# Mutations in a nanobody modelled against an ABC transporter domain-containing protein

Target, ABC transporter domain-containing protein: MASALVELKNIDLTLGQGASRVHVLKNLSLSIAKGETVGIIGPSGSGKSTLLMVLAGLEKVDQGEVLINHERLDTMKEDTAAVFRGKNIGIVFQSFHLIPNMTALENTAVPLELAGRKDAFDVARQELKAVGLEHRLHHYPGTLSGGEQQRVAIARALAPNPHILVADEPTGNLDAATGAAVAELIFQRAHERGLTTILVTHDLNLAAQCDRQIHVRNGEVQENAFSDQSVLKSDNQNKTVTHHKN

Starting nanobody, numbered sequentially along the chain: QVQLVETGGGLVQTGGSLRLSCKASGRTSSIQIMGWFRQAPGKERDFVAKIKWKFGSITYADSVKGRFTISRDNASNMVYLLMNNLKPEDTAVYYCAARAVDKKEEEPGEINLYWGQGTQVTVSS

Computed backbone of the complex, before any changes:
């Protein structure tokens, strides 16, 4: 059995209150190996973003177990969980979530400063160099393009040297060319670090680059991995088709 | 629209080596992953190795790790499988595979896995 870095065991999660309650994740189980890249795809309202928030340790489940790096995240108090997330999980959001009155350097250093690291700015400088922003260290987000802002977010996510990178629609606010460059950077950094990467996207080109696709539908998952193609599903001539509808 | 053609199969003695080649043609810019599978008589098709097209990340099945090497040649759209220290258990039809995205304008795209015709590898004792 491959060494799992992320394990979800029989997860149930209901969100909302009163009439707006929705059983978003339904007896969901999922295992992600160390160094594996996983693309999470599915229609709007399927539970993709909720699944990602559980995997990122940002949403507490109603039932089941959440293990990350062999530790039970589902039983942690919020203070402990926050420390664990800061240490183990890097997160990239669609809308960047940069602090507007902090420079690129300051934004990248934030997670290290919160952890009390004395080398926060040295590490942040190196991470910004690695994403091609050595010449933008002292720029504020308002003076950075969307692609540059996302590169800062990537640097920030990676600065603590996490075990897991989680990305929520990381190219969704970018034009096609800029988005492709940002996506390429994410996969390059993940490859260089052997980083377990979980990507929520509706972009099939990004999902297809992942080792495995996880299709979320009505709170449940179906998986499609390149290495699990031992059973032929002939559809047209000499190809196997994996259908995806949004 | 990706076509894959394997070459390099044949008969080899135990302990010998072979190099398989796979030429990709057609809409090769849509390819994201290429790899090799094999199917022994009476068995299901099993994963052997894969290589990610952009960054060259490589994964091997445990049964071939250390003996087989996958590589690619960007200029020729070729993927290779160098098989060393071959054993009778490696006897199979070897298939090249490519994962690609087929974009359709009016519908969601499709993630497809394309297969070659296969090439026979026979390892005699």
């Amino acid at each position: 059995m491959a060494s799992a870095l992320v394990e979800l065991k029989n997860i149930d999660l209901t969100l909302g209150q009163g009439a707006s309650r929705v059983h978003v994740l339904k007896n969901l189980s999922l295992s992600i190996a160390k160094g594996e890249t996983v693309g999470i795809i599915g229609p709007s309202g399927s539970g993709k973003s909720t699944l990602l928030m559980v995997l990122a340790g940002l949403e507490k489940v109603d039932q089941g177990e959440v293990l990350i790096n062999h530790e039970r995240l589902d039983t942690m108090k919020e203070d402990t969980a926050a420390v664990f997330r800061g240490k183990n999980i890097g997160i990239v959001f669609q809308s960047f979530h940069l602090i507007p009155n902090m420079t690129a350097l300051e934004n990248t250093a934030v997670p290290l400063e919160l952890a009390g690291r004395k080398d926060a700015f040295d590490v942040a400088r190196q991470e910004l160099k690695a994403v091609g922003l050595e010449h933008r260290l002292h720029h504020y987000p308002g003076t950075l393009s969307g692609g540059e802002q996302q590169r800062v977010a990537i640097a920030r996510a990676l600065a603590p040297n996490p075990h897991i990178l989680v990305a929520d629609e990381p190219t969704g606010n970018l034009d096609a060319a800029t988005g492709a460059a940002v996506a390429e950077l994410i996969f390059q950094r993940a490859h260089e670090r052997g980083l377990t990467t979980i990507l929520v996207t509706h972009d099939l080109n990004l999902a297809a680059q992942c080792d495995r696709q996880i299709h979320v539908r009505n709170g449940e998952v179906q998986e499609n991995a390149f290495s699990d193609q031992s059973v032929l599903k002939s559809d047209n001539q000499n190809k196997t088709v994996t259908h995806h509808k949004n | 629209q990706v076509q894959l053609v394997e070459t390099g199969g044949g008969l080899v003695q135990t302990g010998g080596s072979l190099r398989l080649s796979c030429k990709a043609s057609g809409r090769t810019s849509s390819i994201q992953i290429m790899g090799w599978f094999r199917q022994a008589p009476g068995k299901e098709r099993d994963f052997v190795a894969k290589i990610k097209w952009k960054f060259g990340s490589i994964t091997y099945a445990d049964s071939v790790k250390g003996r087989f090497t996958i590589s690619r040649d960007n200029a020729s759209n070729m993927v290779y499988l160098l098989m060393n220290n071959l054993k009778p258990e490696d006897t199979a039809v070897y298939y090249c595979a490519a994962r690609a995205v087929d974009k359709k304008e009016e519908e969601p795209g499709e993630i497809n896995l394309y297969w070659g015709q296969g090439t026979q590898v026979t390892v005699s004792s």

All structures and binding outcomes described here were predicted computationally rather than measured.

## F55R + I111V

In the starting design, the first template, F55 of CDR2 lay against target residues E184, F187, Q188 and H191. I111 of CDR3 touched the target's L204, A208 and Q213 and formed a backbone hydrogen bond with its T242. The binder bearing F55R + I111V was predicted to underperform the template. No reliable pose emerged. Adding charge at one packed site or removing a methyl group at the other could have been responsible.

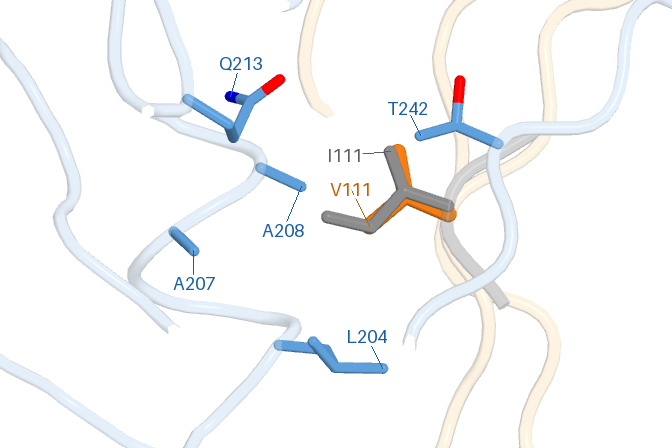
I111V overlaid on the template's pose, with the old side chain gray, the new one orange, and target residues including L204, A208 and Q213 blue. Each close-up shows one of several predicted models, with close polar atoms joined by dashes; some don't hold up in repeat predictions, and the text doesn't count them.

## K52R + I111V + L113I

Besides I111, this variant altered K52 of CDR2, which formed a salt bridge with target D211 and hydrogen bonds to target T37 and the Q209 backbone. It also altered L113 of CDR3, which rested on the target's F226 and Q229. When these mutations were modelled, the complex was destabilized, and its arrangement was uncertain. Both variants so far shared I111V, making it a suspect, although arginine's broader tip might also have disturbed the lysine's polar network.

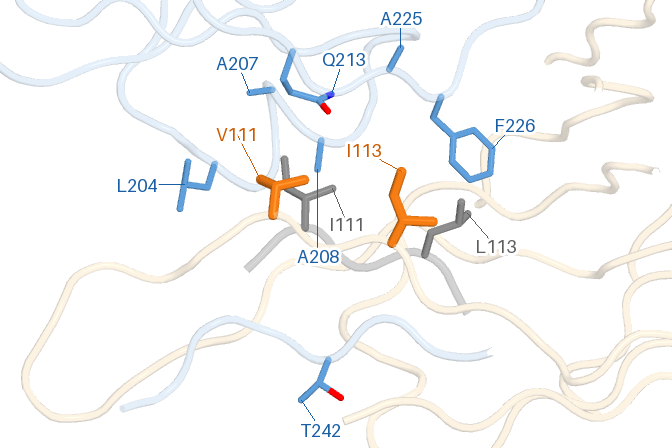
I111V and L113I near target residues L204, A208, Q213 and F226.

## Q32A + K54R

Q32 of CDR1 contacted target A208 and Q209, while K54 of CDR2 only grazed the latter. Predicted affinity increased, and the variant became the template. A32 retained both contacts, suggesting that the long amide side chain was dispensable, and R54 brushed target A180 and Q209. The binder shifted, its R99 packing against target Q213 while some contacts elsewhere lapsed. These changes did not clearly explain the gain.

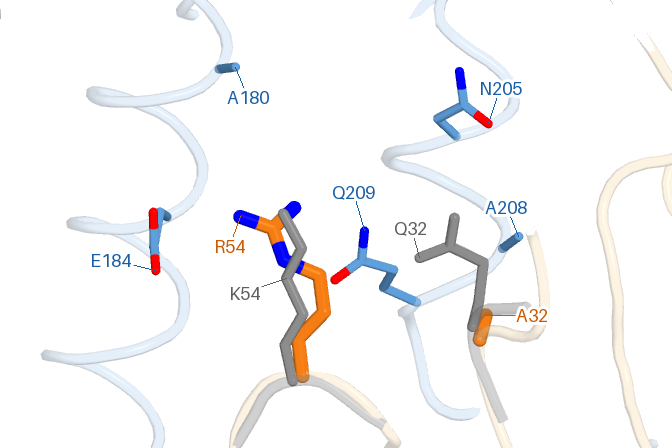
Q32A and K54R near target residues A180, A208 and Q209.

## I33R + R99Y

I33 of CDR1 and R99 of CDR3 both touched target F226, and R99 also hydrogen-bonded to target Q213. The variant was predicted to bind far more loosely than the template and could not be placed with confidence. A charge in place of isoleucine, or a rigid ring in place of flexible arginine, may have disrupted the packing around F226.

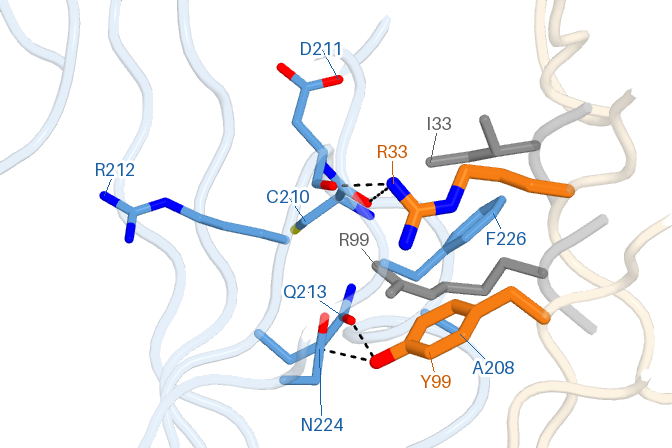
R99Y and I33R near target residues D211, Q213 and F226.

## V101L + G109Y

Within CDR3, V101 sat against the target's L204 and N205, and G109 made only glancing contact with L204. Prediction marked this variant as a much worse binder, with no dependable pose. Both mutations added bulk near the same target leucine, which may have crowded the loop. Replacing glycine would also have restricted the backbone.

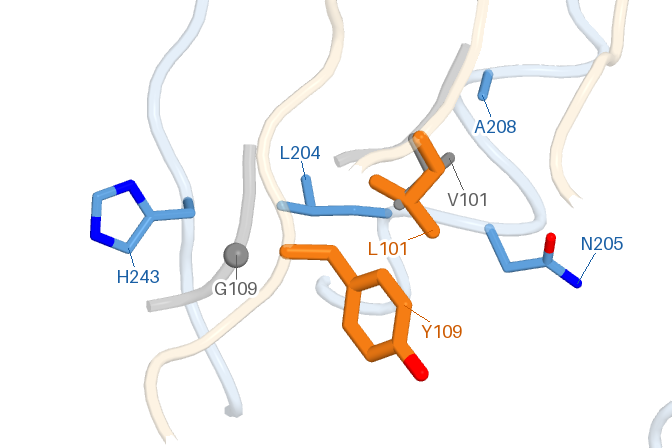
V101L and G109Y near target residues L204, N205 and A208.

## R54N + I111L

The binder's R54 lightly touched target A180 and Q209, whereas its I111 nestled among target L204, A207, A208 and Q213. The predicted affinity conferred by R54N + I111L trailed that of the template by a wide margin, and the binding geometry was unresolved. Since R54 was peripheral, I111L seemed the likelier cause. Leucine matches isoleucine in size but branches differently, so this site may have been selective for shape.

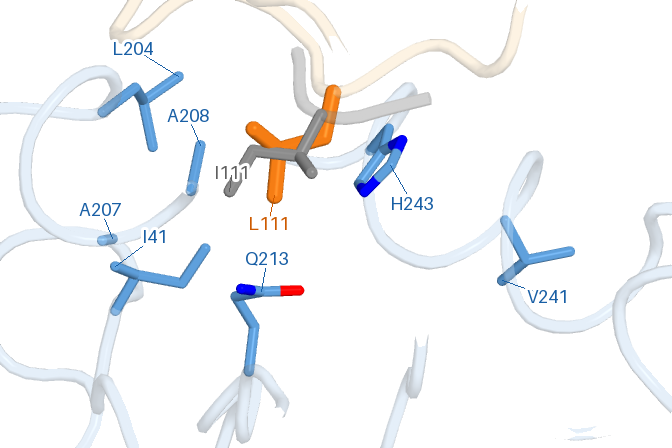
I111L near target residues L204, A207, A208 and Q213.

## S57I + N112K

S57 of CDR2 touched target H191, and N112 of CDR3 had no persistent partner. The binder bearing S57I + N112K outperformed the template in prediction and replaced it. I57 reached the target's F187 and Q188 as well as H191, and the binder's F55 gained a hydrogen bond from its backbone to Q188. K112 still lacked a steady contact, so broader hydrophobic coverage of this target helix was the more plausible explanation.

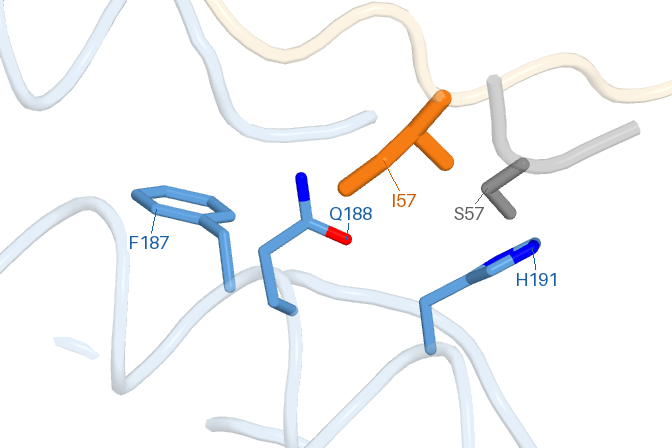
S57I against target residues F187, Q188 and H191.

## W53V + R99Q

W53 of CDR2 skimmed target Q209. The binder's R99 lay against target A208, Q213 and F226, hydrogen-bonding to Q213 and the backbones of D211 and A225. When W53V + R99Q was modelled, the complex was stabilized, and both mutations were carried forward. In an adjusted pose, Q99 hydrogen-bonded to the backbones of target A208 and C210 and still touched F226, while V53 remained marginal. The shorter amide evidently could reach exposed backbone groups, but either mutation might have supplied the gain.

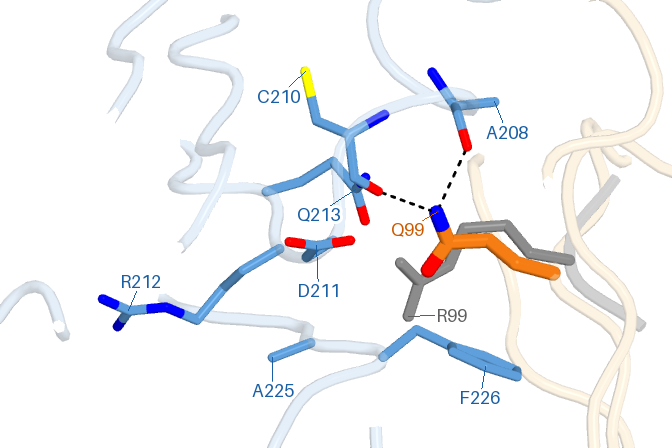
R99Q near target residues A208, C210, D211 and F226.

## I57V + G109V

The binder's I57 spanned target F187, Q188 and H191, and its G109 lay at the edge of target L204. Predicted affinity fell sharply relative to the template. V57 reached only H191, V109 packed against L204, and the binder moved, costing its F55 the hydrogen bond to target Q188. Valine was probably too short at 57, and the added contact at 109 may have displaced the loop.

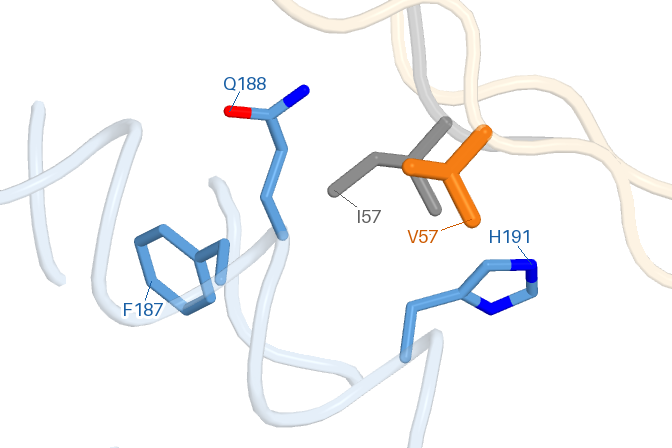
I57V beside target residues F187, Q188 and H191.

## I57S + A98V

This variant returned I57, with its three helix contacts, to serine and enlarged A98 of CDR3, which scarcely met target F226. It was predicted to bind more loosely than the template. S57 retained only target H191, and V98 remained peripheral. As the pose changed, the binder's K50 and F55 lost hydrogen bonds to target F226 and Q188, respectively. The loss again suggested that position 57 benefited from isoleucine's reach.

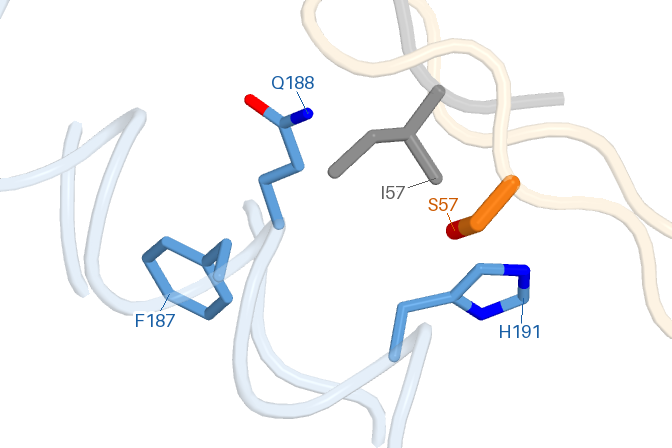
I57S beside target residues F187, Q188 and H191.

## R54A + I58K

In CDR2, R54 made fleeting contacts with target A180, N205 and Q209, and I58 grazed target H191. The modelled change was probably neutral, and the template was retained. A54 only brushed Q209, while the K58 backbone hydrogen-bonded to H191 in a shifted pose. Unless the two effects cancelled, neither side chain mattered much, which further implicated I111L in the earlier R54N + I111L result.

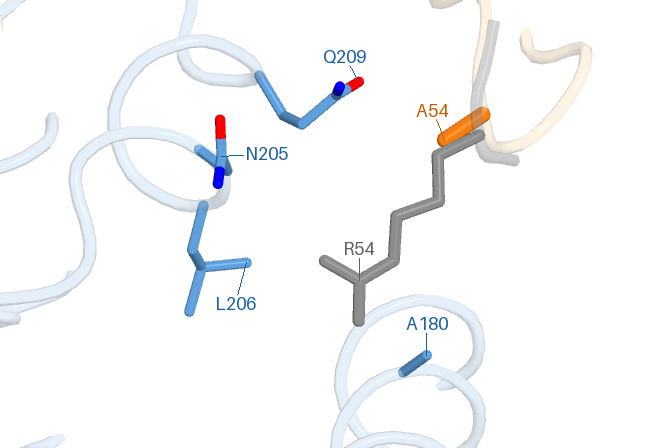
R54A near target residues A180, N205 and Q209.

## V101I + I111T

The binder's V101 and I111 shared target L204, with V101 also touching target N205 and I111 covering A207, A208 and Q213. The predicted affinity conferred by V101I + I111T trailed the template's. The pose moved, and I101 additionally reached A208. T111 formed hydrogen bonds with target Q213 and N224 but lost L204 and A207. Polar bonds apparently did not repay the lost hydrophobic packing, although crowding by I101 remained possible.

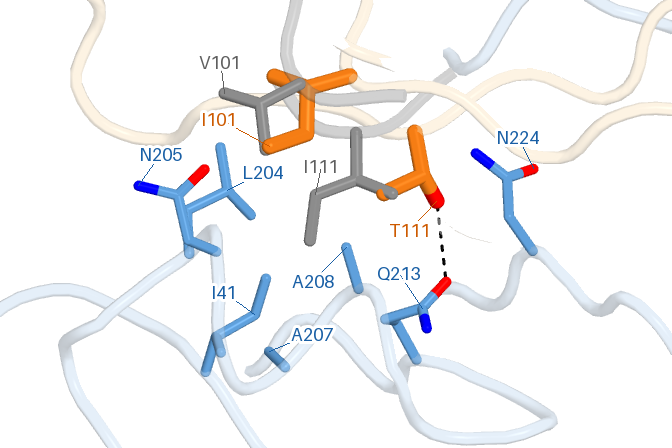
I111T and V101I near target residues L204, A207, A208, Q213 and N224.

## F55H + G109F

The binder's F55 contacted target A183, E184, F187 and Q209, with its backbone bonded to Q188, while its G109 bordered target L204. The binder bearing both mutations was predicted to underperform the template. In the shifted complex, H55 hydrogen-bonded to Q209 but lost A183 and the Q188 bond, and F109 found no stable partner. A more polar ring may have suited the helix less well, or losing glycine may have strained CDR3.

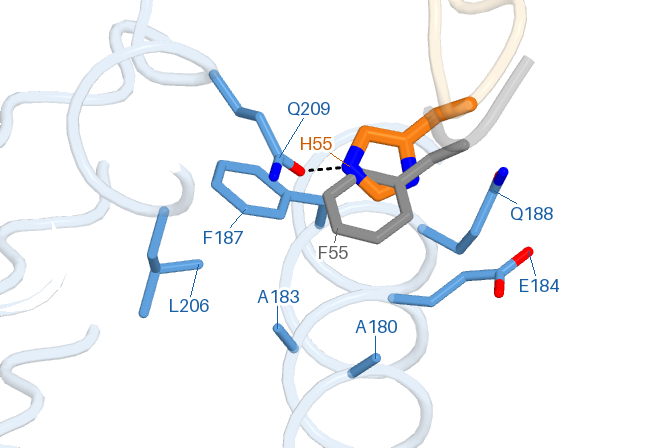
F55H near target residues A183, E184, F187, Q188 and Q209.

## A98V + Q99R

The binder's A98 lay just within reach of target F226. Its Q99 touched that ring and bonded to the backbones of target A208 and C210. When A98V + Q99R was modelled, the complex's stability was essentially unaffected, and the template stayed. The binder repositioned, with V98 making no lasting contact and R99 bonding to the backbones of target C210 and D211. Either polar side chain thus seemed serviceable at 99, raising the possibility that W53V had contributed to the earlier gain.

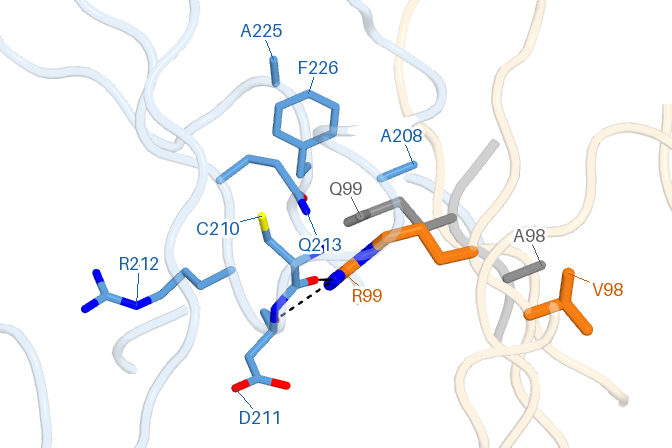
Q99R and A98V near target residues A208, C210, D211 and F226.

## F55L + A98V + L113I

The binder's F55 lay against target A183, E184, F187 and Q209, its A98 grazed target F226, and its L113 touched target F226 and K245. Predicted affinity increased, and the variant became the template. The pose shifted so that L55 packed against target E184, F187 and Q188, while V98 stayed marginal. I113 touched F226 and joined the binder's framework residues F37 and W115 on target Q229, although I57 lost target F187. Leucine may have preserved the nonpolar character needed at 55 while allowing closer packing around Q229, but no mutation was tested alone.

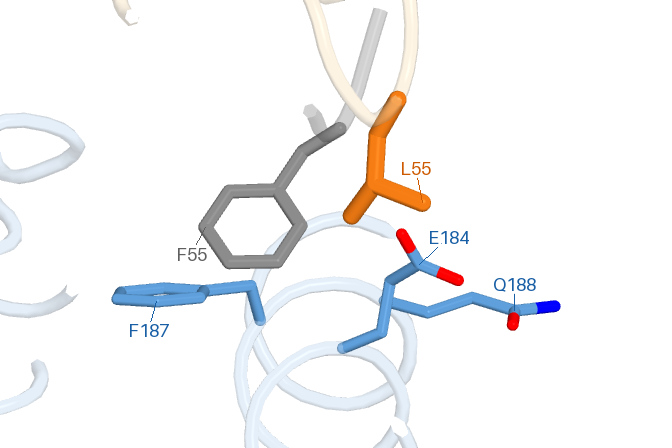
F55L against target residues E184, F187 and Q188, with the earlier binder overlaid on the new pose.

## The resulting design

The best design carried Q32A + W53V + K54R + F55L + S57I + A98V + R99Q + N112K + L113I. It was predicted to bind far better than the starting nanobody, with a confidently modelled interface.

Final sequence: QVQLVETGGGLVQTGGSLRLSCKASGRTSSIAIMGWFRQAPGKERDFVAKIKVRLGIITYADSVKGRFTISRDNASNMVYLLMNNLKPEDTAVYYCAVQAVDKKEEEPGEIKIYWGQGTQVTVSS

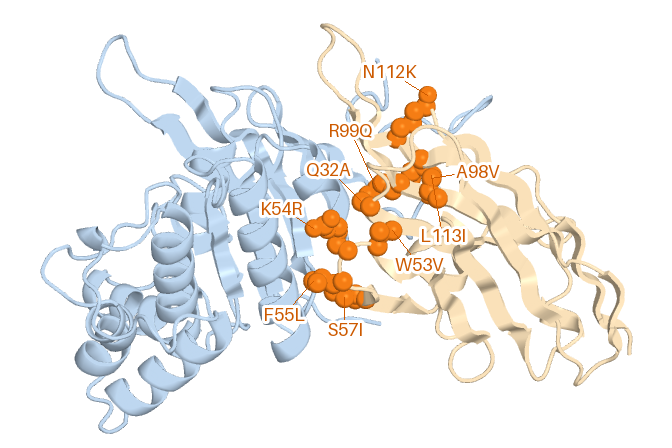
The final complex, with the target pale blue, the binder pale orange and side chains differing from the start as orange spheres.

## What the predictions favor

The predictions favored nonpolar side chains on two helical patches of the target. Binder L55 and I57 covered the first, comprising E184, F187, Q188 and H191. Binder V101 and I111 covered the second, around L204 and A208, with a small A32 alongside. Target F226 formed a further hub, surrounded by binder I33, F37, A97 and I113.

Polar recognition rested on binder K50 and K52, both salt-bridged to target D211, and on a flexible hydrogen-bond donor, glutamine or arginine, at 99. Binder position 54 appeared tolerant, although its arginine paired with target E184 in the final model.

The predictions argued against replacing binder I111 or G109, enlarging V101, shortening I57, or placing arginine or histidine at 55. Because mutations always came in combination, these preferences remained inferences, best supported at 57, 109 and 111, where several substitutions pointed the same way.